# Substitutions in a minibinder against an AAA family ATPase

The target was an AAA family ATPase from Pseudomonadota.

Target sequence: MNTAPYRRINVVGAPGSGSTTLGRALSVQLGFGFADADSFYWKLTAPPFKEKYDPEVRLKMLLAELTSSHASIVSGSVCGWGSELEDAFDLVIFLSLPTDLRLQRIEAREISLFGCADPAFMAWSAQYEQGQLPGRSRARHEAWLKSRRCRVLRFEQDQAIEDRVQEIIELISPAV

Starting minibinder sequence: MKSEEEKLREIVRKFLEFLLENPQNAMQYIRIMYFLSKIAESEESSEEARELAKKLFEALKEFEEYLLKNRSDYKEIIEKVREVLE

In silico complex, binder last:
Amino acid sequence: MNTAPYRRINVVGAPGSGSTTLGRALSVQLGFGFADADSFYWKLTAPPFKEKYDPEVRLKMLLAELTSSHASIVSGSVCGWGSELEDAFDLVIFLSLPTDLRLQRIEAREISLFGCADPAFMAWSAQYEQGQLPGRSRARHEAWLKSRRCRVLRFEQDQAIEDRVQEIIELISPAV
Amino acid sequence: MKSEEEKLREIVRKFLEFLLENPQNAMQYIRIMYFLSKIAESEESSEEARELAKKLFEALKEFEEYLLKNRSDYKEIIEKVREVLE
Repeated sequence: MNTAPYRRINVVGAPGSGSTTLGRALSVQLGFGFADADSFYWKLTAPPFKEKYDPEVRLKMLLAELTSSHASIVSGSVCGWGSELEDAFDLVIFLSLPTDLRLQRIEAREISLFGCADPAFMAWSAQYEQGQLPGRSRARHEAWLKSRRCRVLRFEQDQAIEDRVQEIIELISPAV
Repeated sequence: MKSEEEKLREIVRKFLEFLLENPQNAMQYIRIMYFLSKIAESEESSEEARELAKKLFEALKEFEEYLLKNRSDYKEIIEKVREVLE
């Protein structure tokens, strides 16, 4: 599969949009390295979401992961992490869904995994379009995307992962 | 009627099935760890459920290294968690 010049890809989107799933699936199909930016943002504590990695540390860790492979995909937002990382991508893929569909998917997954949907988590998830999530809002993502100098692909419809991967590969492959 | 402990085992089994299909998913890993920590410290949970939640939390912590790197050995970690489940 020839996807030059696209060797460093960021897949980003709202909670529940499937960005990690798509990023992983694309990395397998292309033979690229893969990292989830959220793995480098939160320290694993009990309970979680209590401590963040120091910004300089997480930047260095994710940059090292990104450059450890010839080609790499990072899922998740890197907005505000530092220009060395933010400007390193050749392609950004942005996933969004209509708000009601996105929240339905989050709720269904929570019920499927835990038998219930935590109201606090659902309320937190609902704030994305309203611009109130710490570090993650539609407005913040849109501003960041607008400032990218690389190609940006946008997908706003729910679609099977296999079909989306194929569509992306066709969009970024040279015509032959 | 399922006990709280049996419900907890089912939740973790379901998460492991999800992880096999969706490896390196930091948010869902963080969600299960938060869920387990709440049970482990809840006075409303049975002692058996609290003890099991603590064991599962410790077993799943090995996924932290997996989340930082793409590791081909994540299936061995999943099997360790299955041993705690039964």

Every structure described here, and every gain, loss or tie in binding, was computed rather than measured.

## K14Q and F57V

Grafting K14Q and F57V onto the starting design greatly loosened its predicted grip on the target. In the binder, Lys14 on helix 1 had only grazed target Ser112 and Leu113, while Phe57 on helix 3 had rested against target Ala46. The variant could not be placed reliably on the target. Valine may have been too short to replace the phenyl ring, but the two effects could not be separated, and neither substitution was kept.

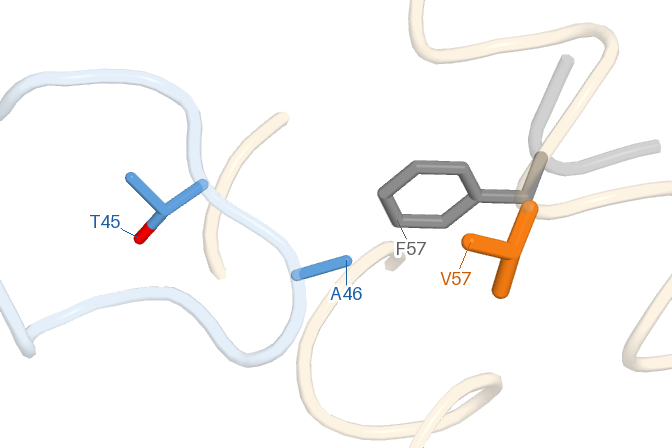
F57V is shown near target Thr45 and Ala46, with the old side chain in gray, the new one in orange and target residues in blue. The close-ups each come from a single predicted structure, whose polar contacts are dashed; the text follows the consensus of the predictions, so the two can differ.

## K38L and L68F

With K38L and L68F on the binder, predicted affinity fell far below that of the working design, which remained the starting sequence. Lys38 on helix 2 had made marginal contact with target Asp118, and Leu68 on helix 3 had nestled against target Ser39, Phe40 and Met61. No dependable complex emerged. Losing a positive charge near the aspartate or crowding the leucine site with a rigid ring could each have contributed.

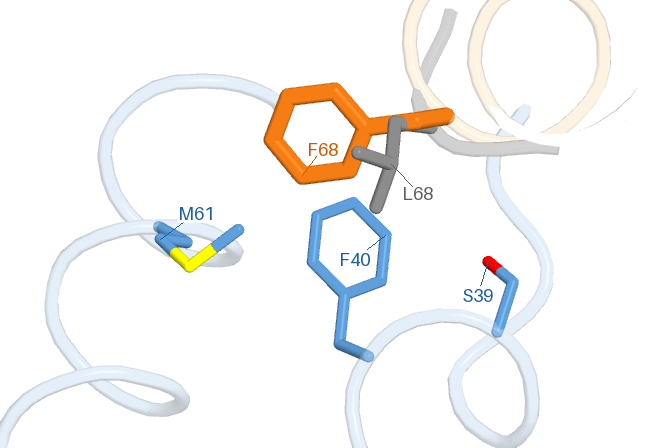
L68F is shown with target Ser39, Phe40 and Met61.

## S37A

In terms of predicted binding, S37A was a large step backward from the working design. Ser37 on helix 2 had only brushed target Pro47 and Pro48, and the alanine variant had no well-defined binding mode. Such slight contacts did not explain why removing a hydroxyl group cost so much. Serine was retained.

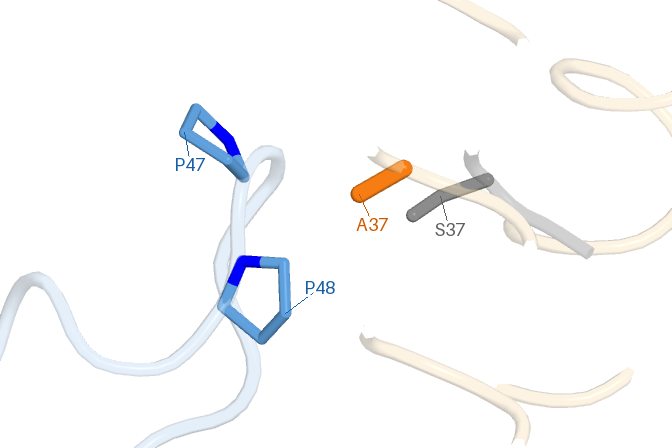
S37A is shown beside target Pro47 and Pro48.

## E4P and Y34K

Introducing E4P and Y34K sharply weakened the working design's modelled hold on the target. Glu4 on helix 1 had no consistent target contact, whereas Tyr34 on helix 2 had lain against target Pro47 and Pro48. The variant's position on the target was uncertain. Aromatic rings stack well against proline, so lysine plausibly suited this surface poorly, although a proline at binder position 4 might also have disturbed its helix. Both were discarded.

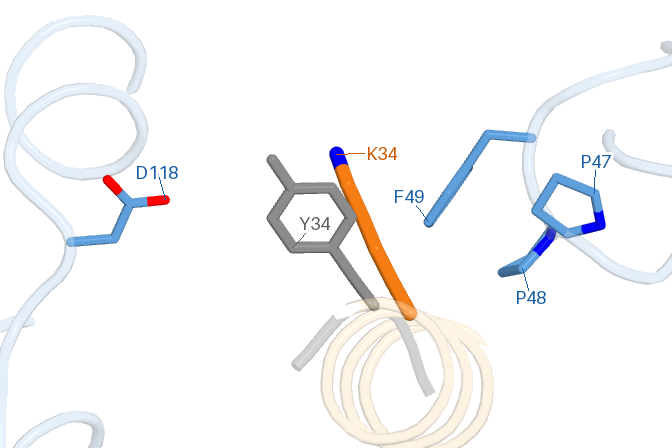
Y34K is shown with target Pro47, Pro48, Phe49 and Asp118.

## I11R

The I11R variant had lower predicted affinity than the working design and was dropped. Ile11 on helix 1 had made a hydrophobic contact with target Phe114. No trustworthy placement was obtained with arginine, whose long, charged side chain was probably a poor replacement for a compact nonpolar one beside this ring.

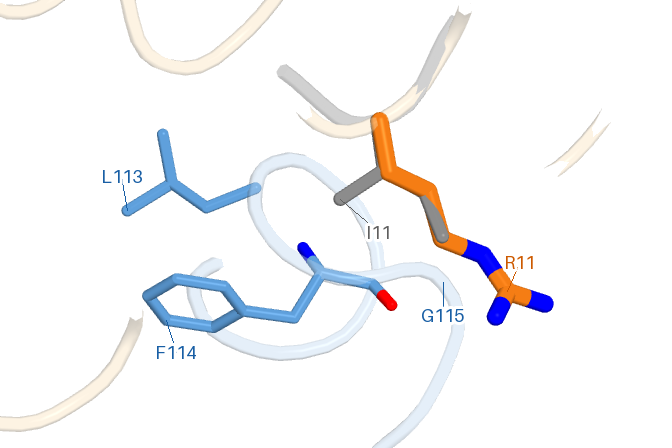
I11R is shown near target Leu113, Phe114 and Gly115.

## Q24G and Y34W

In terms of computed binding, Q24G with Y34W was an improvement over the working design. In the binder's loop before helix 2, Gln24 had lain against target Phe34 and hydrogen-bonded to its backbone, and glycine kept only glancing contacts there. On helix 2, replacing Tyr34 with tryptophan shifted the contact from target Pro47 and Pro48 to Pro48 and Phe49.

Binder Met27, Ile30 and Ser37 gained contacts with target Asp38, Leu44 and Pro47, respectively, while binder Tyr29 lost target Leu44 and binder Leu68 lost target Ser39. The larger ring or the more flexible loop may have let helix 2 settle more closely. Both substitutions entered the working design.

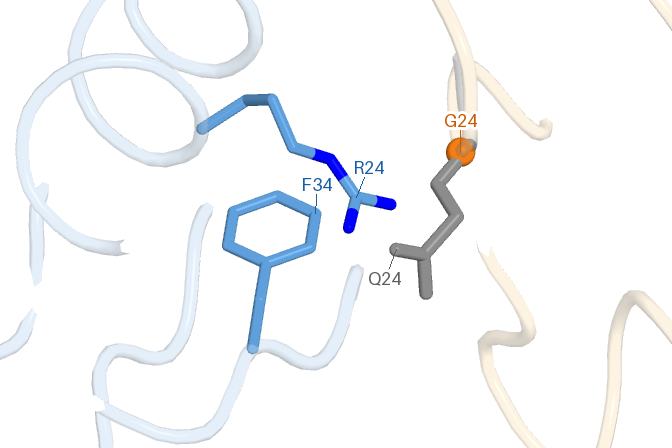
Q24G is shown beside target Arg24 and Phe34.

## K69D and N70K

Adding K69D and N70K to the new working design greatly loosened its predicted grip. Lys69, at the end of helix 3, had scarcely reached target Glu65. Asn70, in the following loop, had contacted target Phe34 and Ala35 and hydrogen-bonded to the backbone of target Asp36. The variant gave no reliable complex. Repulsion between the new aspartate and the target glutamate, or loss of the asparagine's hydrogen bond, could have been responsible, and the pair was rejected.

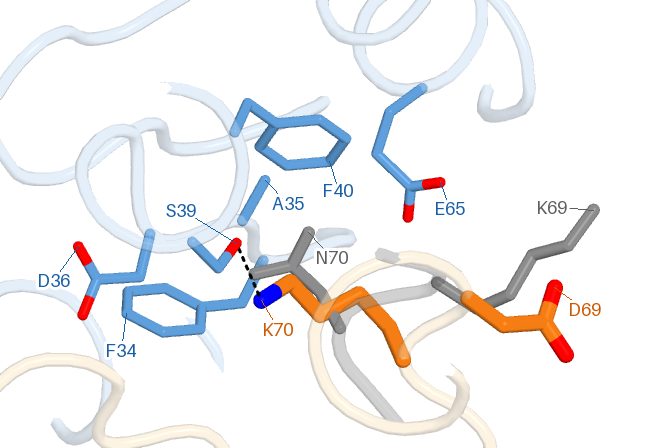
N70K and K69D are shown with target Phe34, Ala35, Asp36, Ser39, Phe40 and Glu65.

## L67M

With L67M on the binder, modelled affinity decreased relative to the working design. Like leucine, Met67 on helix 3 touched target Leu44 and formed a backbone hydrogen bond to target Ser39. However, binder Ile30 and Met33 lost contact with target Leu44, and binder Phe57 with target Pro48. The longer side chain may have unsettled this hydrophobic cluster, outweighing a new salt bridge from binder Lys38 to target Asp118. Leucine stayed.

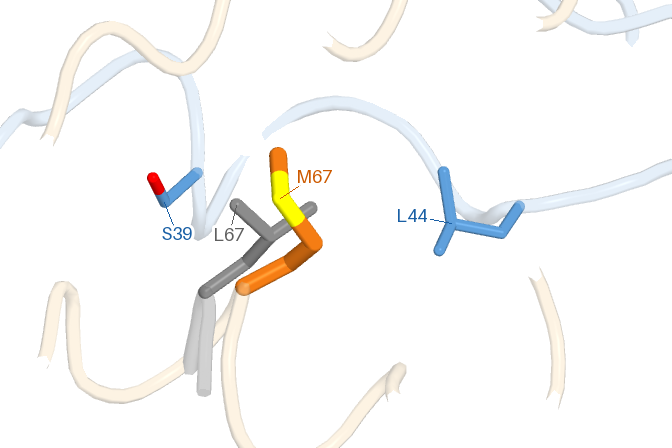
L67M is shown with target Ser39 and Leu44.

## N25L

For predicted binding, N25L was a major setback and was not adopted. Asn25, in the loop leading into helix 2, had only light contact with target Thr20 and Asp36, and the leucine variant could not be positioned with confidence. The contacts did not account for so large a loss, though asparagine can support turn conformations that leucine favors less.

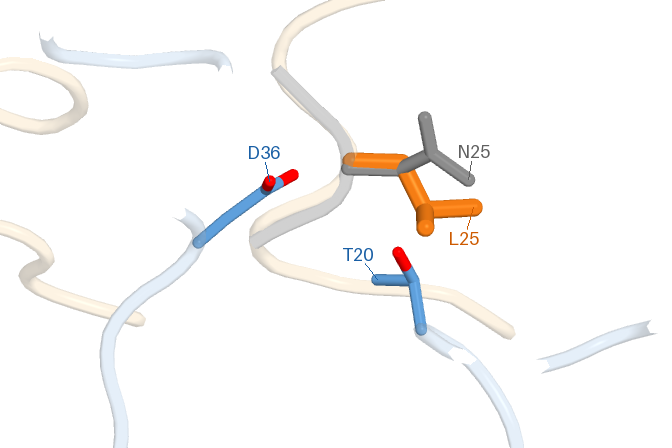
N25L is shown near target Thr20 and Asp36.

## A26N

Grafting A26N onto the working design weakened its computed hold on the target. Ala26, at the start of helix 2, had fitted against target Asp38 and Ser39 while its backbone hydrogen-bonded to target Asp36. Asparagine exchanged these interactions for a hydrogen bond to target Ser39, and binder Met27, Met33 and Ser37 also lost contacts. The larger side chain probably held the helix away from the surface, and alanine was kept.

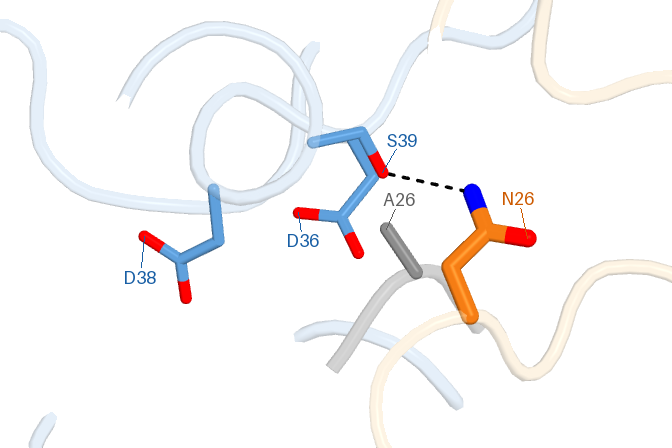
A26N is shown with target Asp36, Asp38 and Ser39.

## S37W

The S37W variant showed increased predicted affinity relative to the working design. Ser37 on helix 2 had contacted only target Pro47, whereas tryptophan spread across target Ala46, Pro47 and Pro48. Its broad ring likely covered this nonpolar loop in a way that neither serine nor alanine could. Binder Trp34 also reached target Pro47, binder Lys61 met target Leu44, and binder Lys38 formed a salt bridge with target Asp118, although binder Arg31 lost target Phe114. S37W was carried forward.

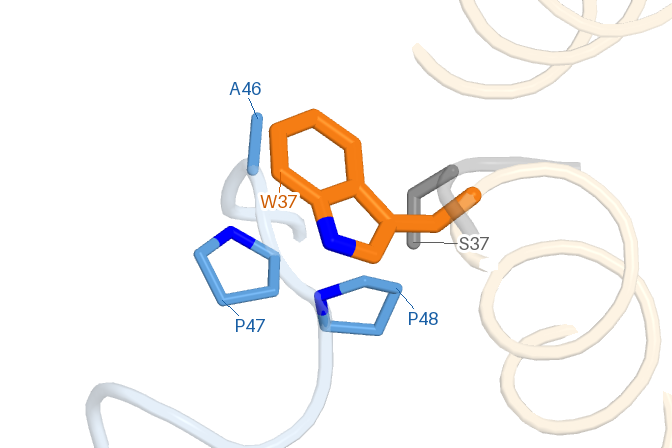
S37W is shown with target Ala46, Pro47 and Pro48.

## P23Y

In terms of modelled binding, P23Y was a large step backward. At this position in the binder's first loop, tyrosine preserved the backbone hydrogen bond to target Arg24 but not proline's close fit against it. Farther away, binder Glu64 lost hydrogen bonds to target Leu44 and Tyr53, and binder Lys38 lost its salt bridge, although binder Arg71 gained one with target Glu65. Proline's rigidity may have helped orient the whole binder, and it was retained.

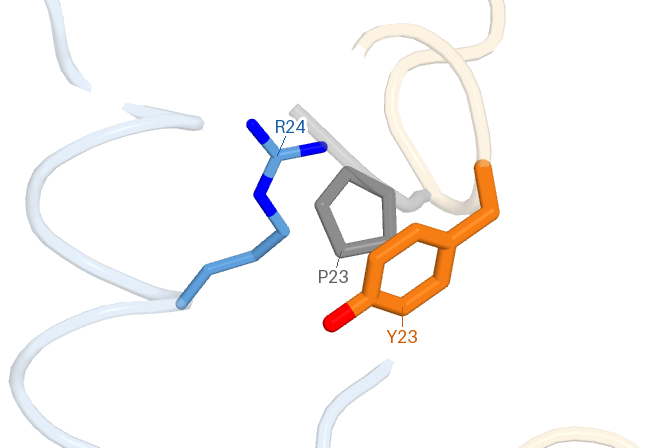
P23Y is shown beside target Arg24.

## Y29R and K69H

Introducing Y29R and K69H loosened the working design's predicted grip. On helix 2, Arg29 replaced tyrosine's faint contact with target Leu44 by a hydrogen bond to target Ser39. On helix 3, His69 gave up lysine's marginal contact with target Glu65. Binder Pro23 lost its hydrogen bond to target Arg24, and binder Met27 and Ile30 parted from target Asp38 and Leu44, respectively. The new bond apparently did not offset these losses, and neither substitution was kept.

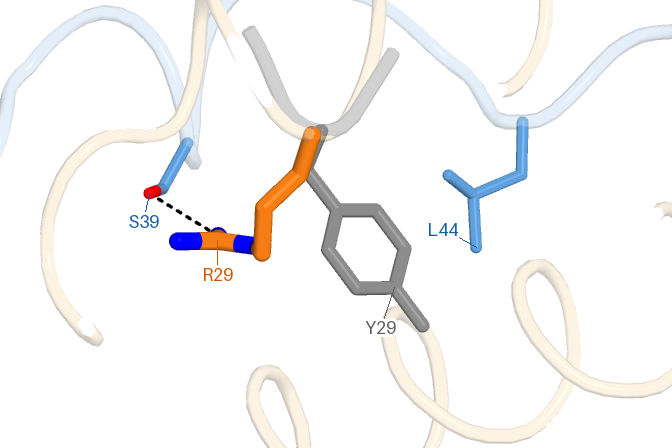
Y29R is shown with target Ser39 and Leu44.

## W34Y

With W34Y on the binder, computed affinity roughly matched that of the working design. Tyrosine at this helix 2 position still lay against target Pro48 and Phe49 but no longer against Pro47. Either aromatic ring seemed adequate, perhaps because binder Trp37 now also covered that proline. The working design kept Trp34.

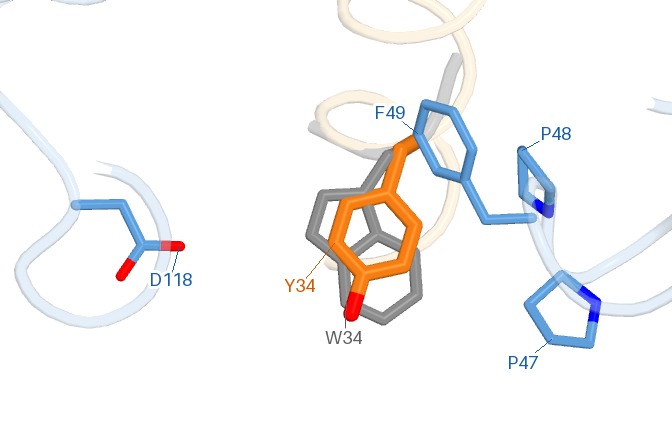
W34Y is shown with target Pro47, Pro48, Phe49 and Asp118.

## G24Q and I32M

In terms of predicted binding, G24Q with I32M was a large improvement over the working design. Where the loop glycine had only skimmed the surface, the restored Gln24 hydrogen-bonded to target Arg24 and to the backbone of target Phe34, against which it also rested. Met32 on helix 2 contacted target Phe114, as isoleucine had.

Nearby, binder Lys14 gained a hydrogen bond to the backbone of target Ser112, and binder Gln28 and Arg31 gained contacts with target Leu113 and Phe114, respectively. Binder Met27 lost target Asp38, and binder Leu67 and Asn70 lost hydrogen bonds to target Ser39 and Asp36. Glutamine may have anchored the loop while the flexible methionine eased the fit around target Phe114, but their shares were not resolved. Both joined the working design.

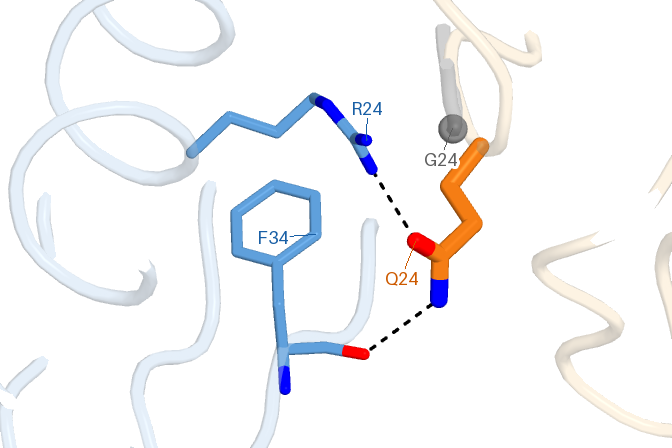
G24Q is shown beside target Arg24 and Phe34.

## Q24F

Grafting Q24F onto the working design severely weakened its modelled hold. Phenylalanine lay against target Arg24 and Phe34 but could not form glutamine's hydrogen bonds. Binder Lys14, Gln28 and Met33 lost their contacts with target Ser112, Leu113 and Leu44, respectively, and new salt bridges from binder Arg31 and Arg71 did not compensate. Since glycine had been tolerated at this loop position alongside Y34W, added bulk may have mattered as well as the missing bonds. Gln24 was retained.

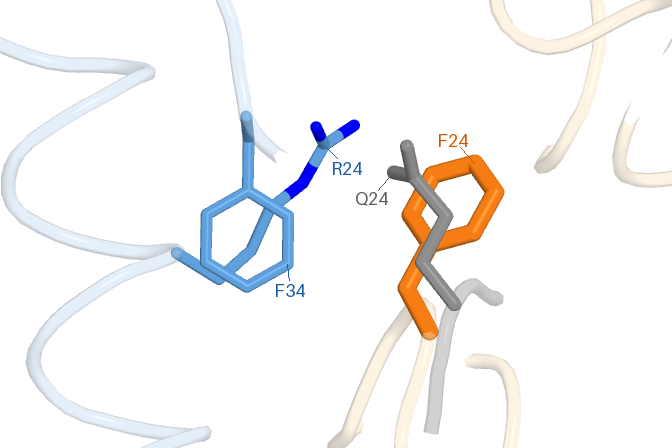
Q24F is shown beside target Arg24 and Phe34.

## M33L and F57I

The variant carrying M33L and F57I had far lower predicted affinity than the working design. Leu33 on helix 2 kept methionine's contact with target Leu44 and added Pro48, but Ile57 on helix 3 lost the phenyl ring's contacts with target Ala46 and Pro48. Binder Lys61, Glu64 and Leu67 also lost interactions, while binder Tyr29 and Arg31 gained some, suggesting that helix 3 had drawn away. Both variants that shortened residue 57 fared badly, though neither changed it alone. The pair was discarded.

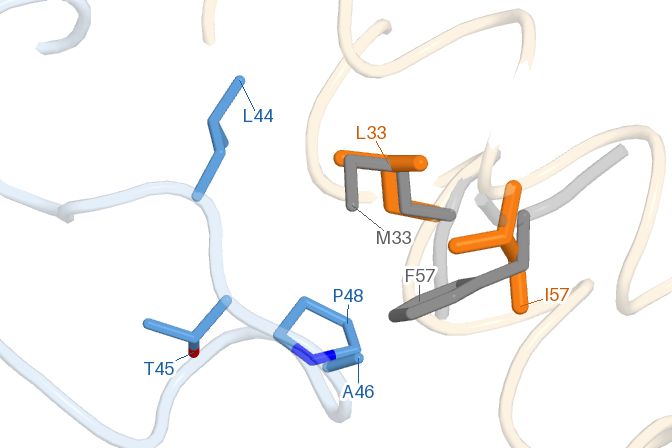
M33L and F57I are shown with target Leu44, Thr45, Ala46 and Pro48.

## The final design and the target's preferences

The best design was the one obtained with G24Q and I32M. It differed from the start by I32M, Y34W and S37W, was predicted to bind far better, and had a confidently modelled interface.

Final sequence: MKSEEEKLREIVRKFLEFLLENPQNAMQYIRMMWFLWKIAESEESSEEARELAKKLFEALKEFEEYLLKNRSDYKEIIEKVREVLE

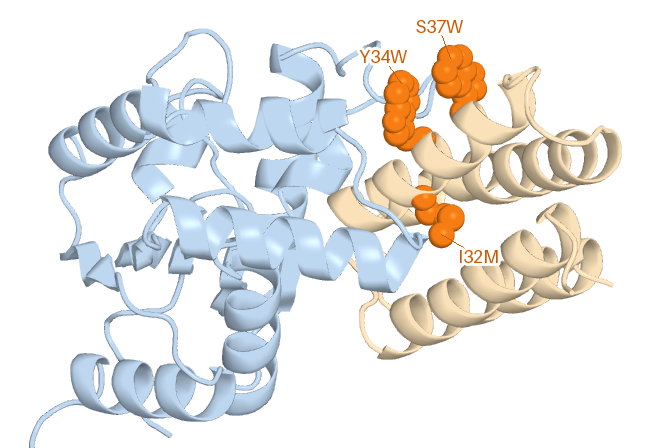
The final complex is shown with the target in pale blue, the binder in pale orange and the side chains that differ from the start as orange spheres.

The predictions favored a binder whose helix 2 spanned two largely nonpolar patches. The target loop from Trp42 to Phe49 was best covered by tryptophan at binder position 37 and tryptophan or tyrosine at 34, supported by binder Met27, Ile30, Met33 and Phe57. Target Leu113 and Phe114 were met by the binder's hydrophobic Ile11, Phe18, Met32 and Phe35. Beside these patches, binder Arg31 and Lys38 paired with target Glu110 and Asp118, respectively.

Around target Arg24 and the stretch from Phe34 to Ser39, the predictions favored a binder with rigid Pro23, hydrogen-bonding Gln24, asparagine at 25 and a small Ala26. Along and just beyond helix 3, the preferred design kept leucines at 67 and 68, with Glu64 and Asn70 supplying hydrogen bonds.

The predictions disfavored arginine at binder position 11, tyrosine at 23, phenylalanine at 24, leucine at 25, asparagine at 26, alanine at 37 and methionine at 67. On the weaker evidence of paired substitutions, they also argued against lysine at 34 or 70, arginine at 29, phenylalanine at 68 and smaller branched side chains at 57.